Point mutations in a minibinder against a PTS EIIA type-2 domain

The target was a PTS EIIA type-2 domain-containing protein from Bacteria candidate phyla. Its site combined a helical surface, bearing lysines and arginines among nonpolar residues, with neighbouring strand residues and partly acidic loops.

Target sequence: MEILDILHPQCVNLNLKAKTKNELFEEMVDMMAAAGLLTNKKTALAAVKEREKLMSTGIGDGVAIPHAKCNAAEHLVAAFGRTGTGINYQSLDDEPVYLIFLLVTPESESSPHVKALARISRLLKHKFLRQSLLEAKTAQEVLDIIRDEDRRI

Starting binder, 94 residues: QSRKALIKKMFGFMDEMDDLLDRLERDPDDDFDDILEEVDELMDDFEDVAEDYEDVDDGDDEDLDEIDRRLDRLMRRLFRIIREEERRRRRRNQ

Folding the sequences together gives this model.
């Protein structure tokens, strides 16, 4: 599985408007729905919020990977978001979040779900990659950065 | 290649990752980059077993929910360890 198999060009937003964690989930889920990738937007949003309550999905260094298993998509789908102002995510390191990968996974695809989380986390642990994503000017640049690093690791 | 055997392998890789992260926290000056490569290799092995599991996955596996939660904890810990080492290297280079 390559990350670009699940991250669609229509689901890359370099200028998120959200100011809060809940606004972030809404904005990103709305983007996925507008791209035709969700069968039920309300179910996806509720599931992401519920998963976040169980344990925060902010992993540090300005990165969050909100995710949920729910029957709101036919296959695992991802979205990428970036904000310049930062979101108070209440992550363990108390840093604002600027880079977001959101995953929505059908309940029948639990193994692809954990594989994608592992892969995205490995990709984002490298500071140079995070900096490149922060500096990207277009959605295509984001996709190229992710593809090149995914193939390297 | 039962579902149970594959789940056991995934937990096993995460146990090994915990041990490596313990080493990085206890003795951060000792071969940090080499230990990170070992962690990355374990994550490759984990991903390969997760891929094999797709062939037998029935979608109703509480063990994979626990693997999800444990993976989140491991990755948050790994990010913190890497950040602390980056800060140490910057202080030494100034």
């Amino acid at each position: 599985m390559e990350i670009l198999d699940i991250l669609h060009p229509q689901c890359v937003n370099l200028n998120l408007k959200a100011k809060t964690k809940n606004e972030l989930f809404e904005e990103m889920v709305d983007m996925m729905a507008a791209a035709g990738l969700l069968t039920n937007k309300k179910t996806a949003l509720a599931a992401v919020k519920e998963r976040e309550k169980l344990m925060s999905t902010g992993i540090g260094d300005g990165v969050a990977i909100p995710h949920a298993k729910c029957n709101a998509a036919e296959h695992l789908v991802a979205a990428f978001g970036r904000t310049g102002t930062g979101i108070n995510y209440q992550s363990l390191d108390d840093e604002p979040v600027y880079l977001i990968f959101l995953l929505v996974t059908p309940e029948s695809e639990s193994s692809p779900h954990v594989k994608a989380l592992a892969r995205i986390s490995r990709l984002l642990k490298h500071k140079f990659l995070r900096q490149s994503l922060l500096e990207a000017k277009t959605a295509q640049e984001v996709l190229d950065i992710i593809r090149d690093e995914d193939r390297r690791i | 290649q039962s579902r149970k055997a594959l789940i056991k392998k995934m937990f096993g890789f995460m146990d090994e990752m915990d041990d490596l992260l313990d080493r990085l926290e206890r003795d951060p000056d000792d071969d940090f980059d080499d230990i990170l490569e070992e962690v990355d290799e374990l994550m490759d092995d984990f991903e390969d077993v997760a891929e094999d599991y797709e062939d037998v996955d029935d979608g109703d596996d509480e063990d994979l929910d626990e693997i999800d939660r444990r993976l989140d904890r491991l990755m948050r810990r790994l990010f913190r360890i890497i950040r602390e080492e980056e800060r140490r290297r910057r202080r030494r280079n100034q």

The binder met the site with its second and third helices. All structures and effects on binding were computed, not measured. Each variant was compared with the template, meaning the best design up to that point.

Phe79His, in the binder's third helix, was predicted to diminish binding. The phenylalanine had rested against target Ile59, Asp61, Leu124 and Lys125, and histidine kept all but Asp61. A smaller, more polar ring probably suited this largely nonpolar patch less well.

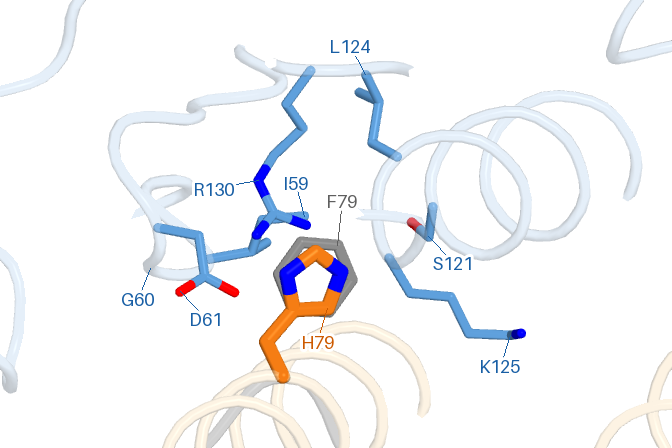
Phe79His near target Ile59, Asp61, Leu124 and Lys125, with the old side chain gray, the new one orange and target residues blue. In every panel, a dashed line is a polar contact in that particular model; the discussion ignores those that don't recur across predictions.

Ile82Tyr, one turn along the helix, was predicted to diminish binding sharply. Either residue touched target Lys125, but elsewhere binder Asp68 lost its salt bridge to target Arg51, and packing on target Ser111 and Arg119 was reduced. The bulky, rigid ring may have shifted the binder's seating.

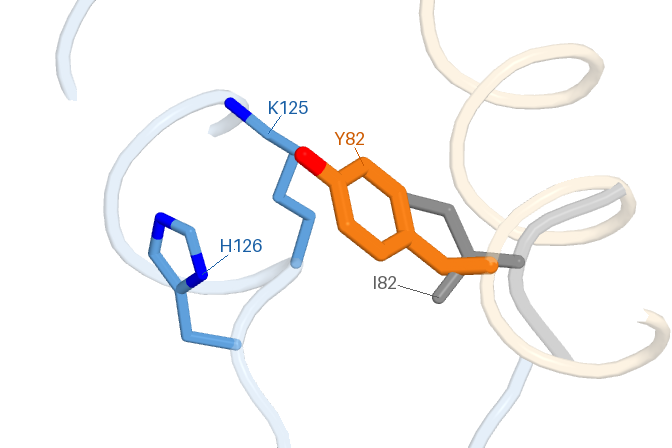
Ile82Tyr beside target Lys125 and His126.

Ile82Met was predicted to boost binding and entered the template. Methionine also lay against target Lys125, while binder Glu86 gained a salt bridge to target Lys127. That bridge had appeared with tyrosine too, so the likelier distinction was a flexible chain that fitted without disturbing other contacts.

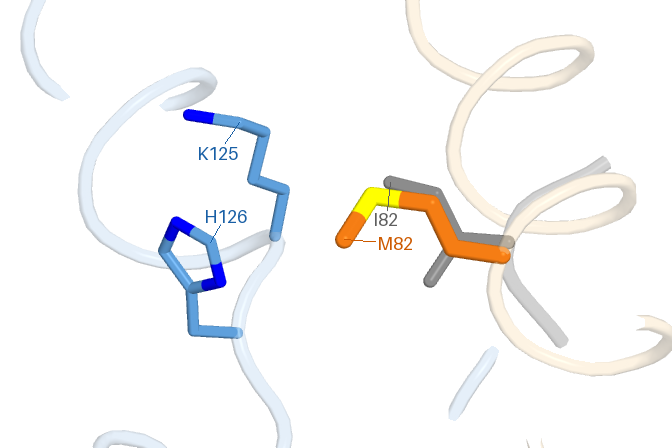
Ile82Met beside target Lys125 and His126.

In the second helix, Tyr53Trp diminished predicted binding. Tyrosine had both touched target Ser111 and made a backbone hydrogen bond to it. Tryptophan kept the contact but not the bond, perhaps because its larger ring altered the local geometry.

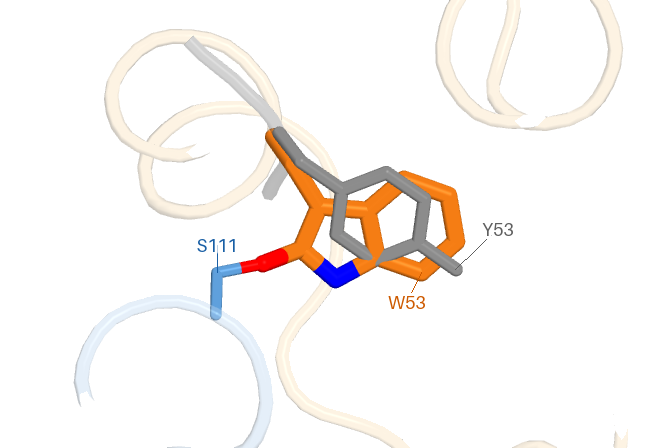
Tyr53Trp next to target Ser111.

A large drop in predicted binding followed Arg83Ile, in the third helix. Arginine had formed salt bridges with target loop residues Asp61 and Asp93, whereas isoleucine merely leaned on target Gly60 and Asp93. Binder Asp68 also lost its polar contacts. The acidic loops appeared to need a positive partner.

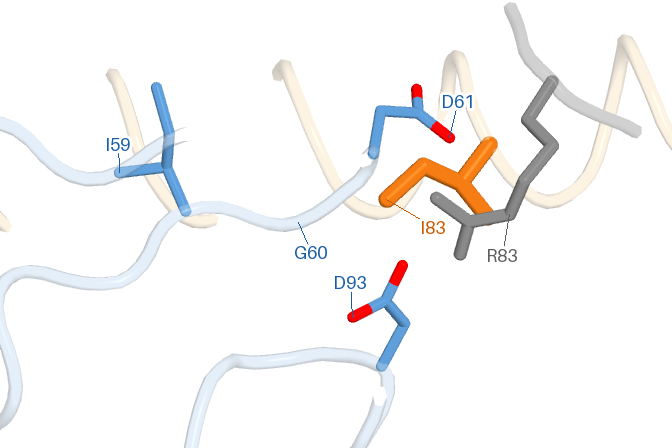
Arg83Ile among target Ile59, Gly60, Asp61 and Asp93.

Glu86Gln, further along that helix, was predicted to diminish binding. The glutamate had paired with target Lys127, which the neutral amide only grazed. Because the two side chains are similar in size, the lost charge was the probable cause.

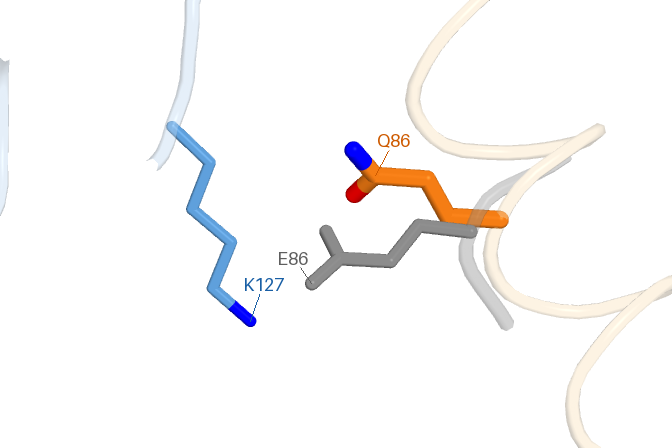
Glu86Gln next to target Lys127.

Met43Arg, in the second helix, greatly diminished modelled binding. Arginine retained methionine's contact with target Arg122 and added hydrogen bonds to target Ala118 and Ser121, but brought a positive charge close to target Lys125. Binder Asp68 meanwhile lost its links to target Arg51 and His67. Repulsion and these distant losses may have outweighed the new bonds.

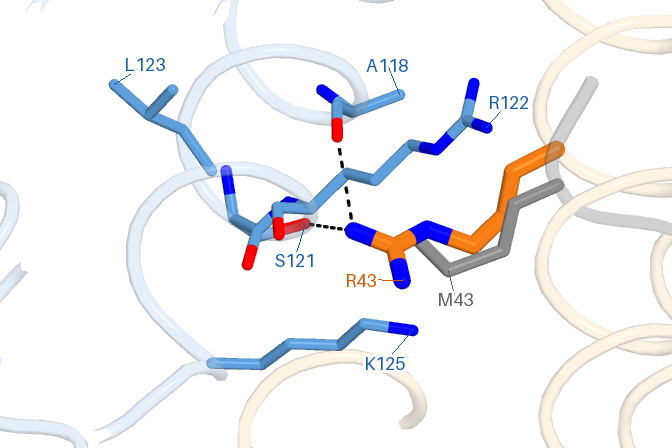
Met43Arg with target Ala118, Ser121, Arg122 and Lys125.

Asp68Glu, in the third helix, boosted predicted binding and was carried forward. Glutamate preserved the hydrogen bonds to target His67 and His113 and newly reached target Leu117. In this model, binder residues 68 and 72 both lost salt bridges to target Arg51, and contact with target Met55 decreased. The extra methylene plausibly compensated through better packing.

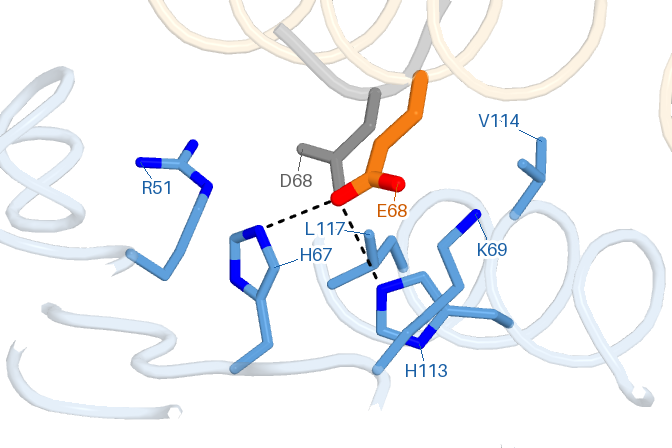
Asp68Glu among target Arg51, His67, His113 and Leu117.

Phe46Tyr, in the second helix, left predicted binding essentially unchanged and was not adopted. The ring stayed on target Val114 but left target Ala118. Nearby gains and losses around target Ser111 and Lys115 seemed to cancel.

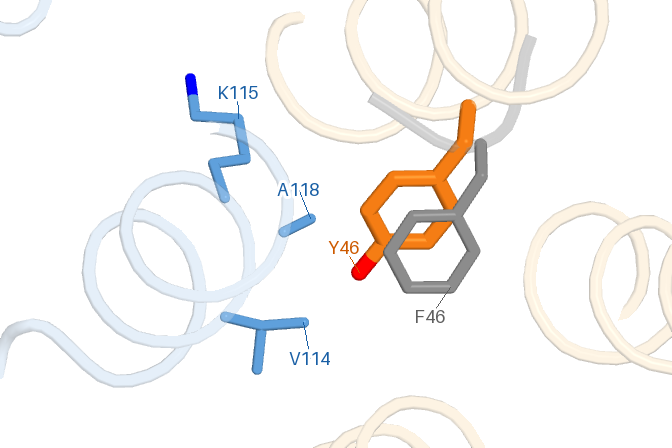
Phe46Tyr with target Val114, Lys115 and Ala118.

Asp44Arg, a charge reversal in the same helix, was predicted to boost binding and joined the template. A salt bridge to target Arg122 gave way to contact between the two like-charged arginines. Binder Asp40, Glu47 and Ala50 gained packing on the target helix, while binder Met43 and Leu78 lost some. The contacts did not clearly explain the improvement.

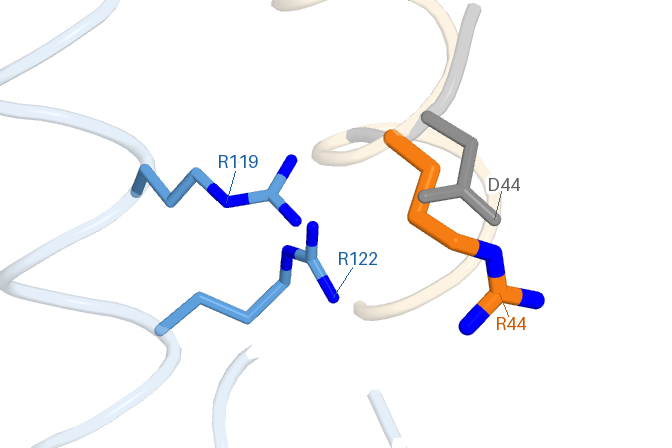
Asp44Arg beside target Arg119 and Arg122.

With Arg76Met, in the third helix, computed binding stayed about level, and the template was retained. Arginine had touched target Met55 and Ile59 and hydrogen-bonded to the backbone of target Ser56. Methionine lay against target Thr57, Ile59 and Leu92, apparently trading the bond for packing of similar value.

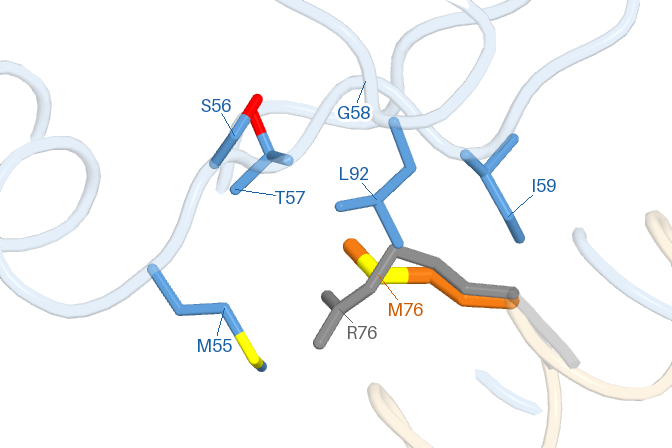
Arg76Met among target Met55, Ser56, Thr57, Ile59 and Leu92.

Arg80Lys made no appreciable difference to predicted binding and was not kept. Neither side chain at this third-helix position held a consistent contact with the target, and the charge was conserved.

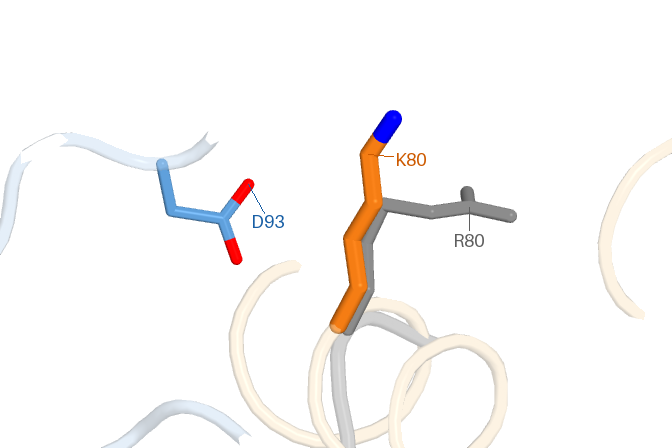
Arg80Lys shown with target Asp93.

Tyr53His was also predicted to be roughly neutral, so tyrosine remained. Histidine replaced packing on target Ser111 with a hydrogen bond, while binder Ala50 lost its own bond to that serine and binder Glu54 lost a salt bridge to target Lys115. The position seemed to accept a smaller ring more readily than a larger one.

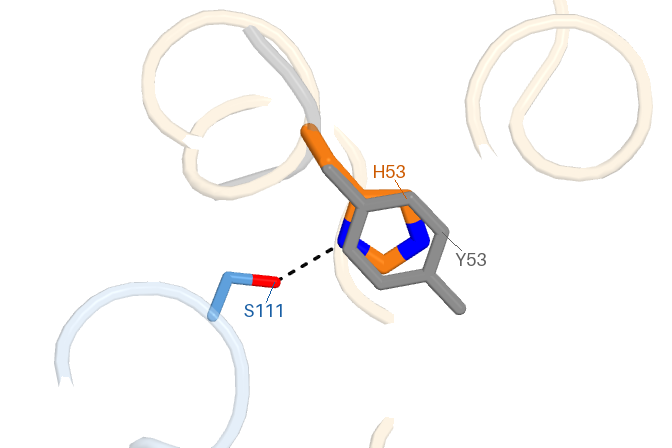
Tyr53His next to target Ser111.

Gly59Ala, in the loop between the binder's two contacting helices, was predicted to diminish binding severely. The glycine had no stable contact with the target, and the variant could not be placed reliably, so contacts offered no explanation. Glycine permits backbone angles unfavorable to alanine, and the loop may have depended on them.

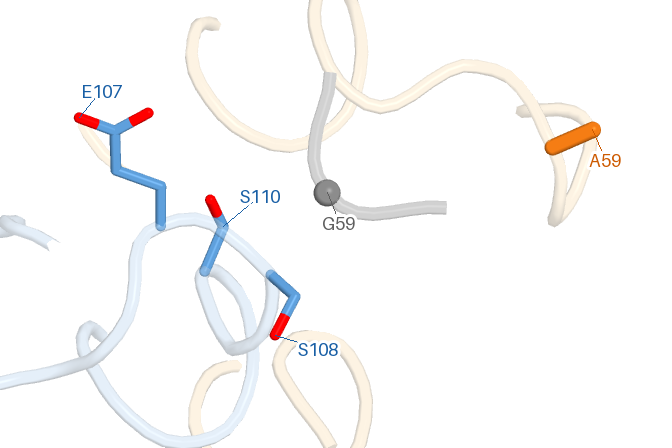
Gly59Ala laid onto the template's pose, with target Glu107, Ser108 and Ser110.

Glu47Asp, in the second helix, strongly diminished predicted binding. Aspartate kept the salt bridges to target Arg119 and Arg122 but lost glutamate's packing against target Lys115, Ala118 and Arg119. Binder Asp40 and Arg44 also lost contacts with target Arg122. Reach therefore appeared to matter here in addition to charge.

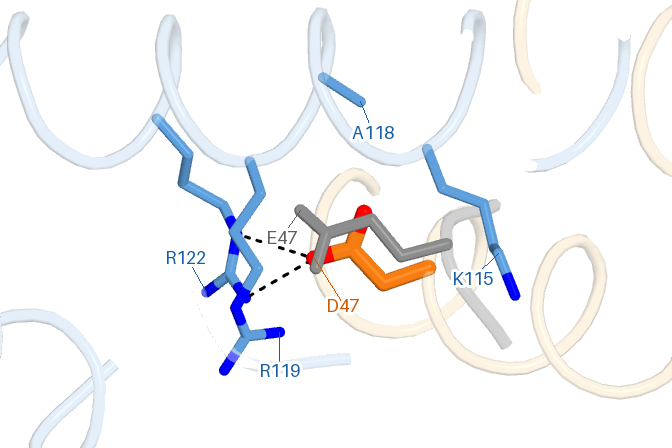
Glu47Asp with target Lys115, Ala118, Arg119 and Arg122.

The best design overall carried Asp44Arg/Asp68Glu/Ile82Met. It was predicted to bind far better than the starting binder, with a confidently modelled interface in which binder Glu68 and Asp72 both formed salt bridges to target Arg51.

Final sequence: QSRKALIKKMFGFMDEMDDLLDRLERDPDDDFDDILEEVDELMRDFEDVAEDYEDVDDGDDEDLDEIERRLDRLMRRLFRIMREEERRRRRRNQ

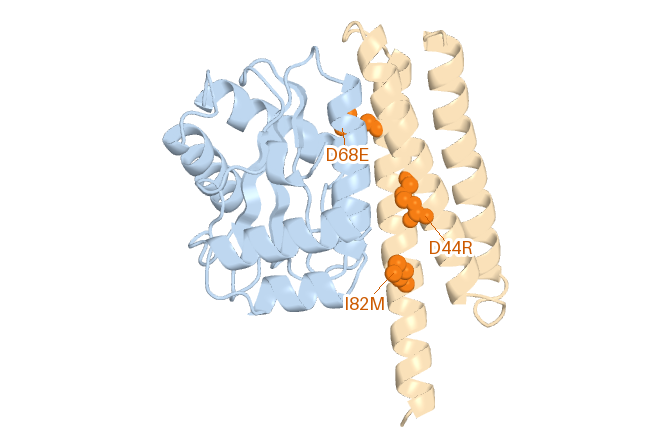
The final complex, with the target pale blue, the binder pale orange and the side chains of Asp44Arg/Asp68Glu/Ile82Met as orange spheres.

Taken together, the predictions favored two binder helices presenting nonpolar side chains flanked by long charged ones. The nonpolar contacts included Phe79 against target Ile59 and Leu124, a flexible Met82 against target Lys125, Met43 against target Arg122, and an aromatic ring at position 46 over target Val114. Binder Leu71 and Met75 added packing but were not varied. Glutamate was preferred to aspartate both at binder position 47, facing target Arg119 and Arg122, and at position 68, facing target His67 and His113. Complementary charges were favored at binder Arg83, by the acidic loops, and Glu86, by target Lys127, although arginine at position 44 showed that charge pairing alone was an incomplete guide.

Binder positions 46, 53, 76 and 80 each tolerated a substitution without gain. The changes to avoid, according to the predictions, were tyrosine at 82, tryptophan at 53, histidine at 79, arginine at 43, a shorter acid at 47, removal of the charge at 83 or 86, and alanine in place of the loop glycine at 59.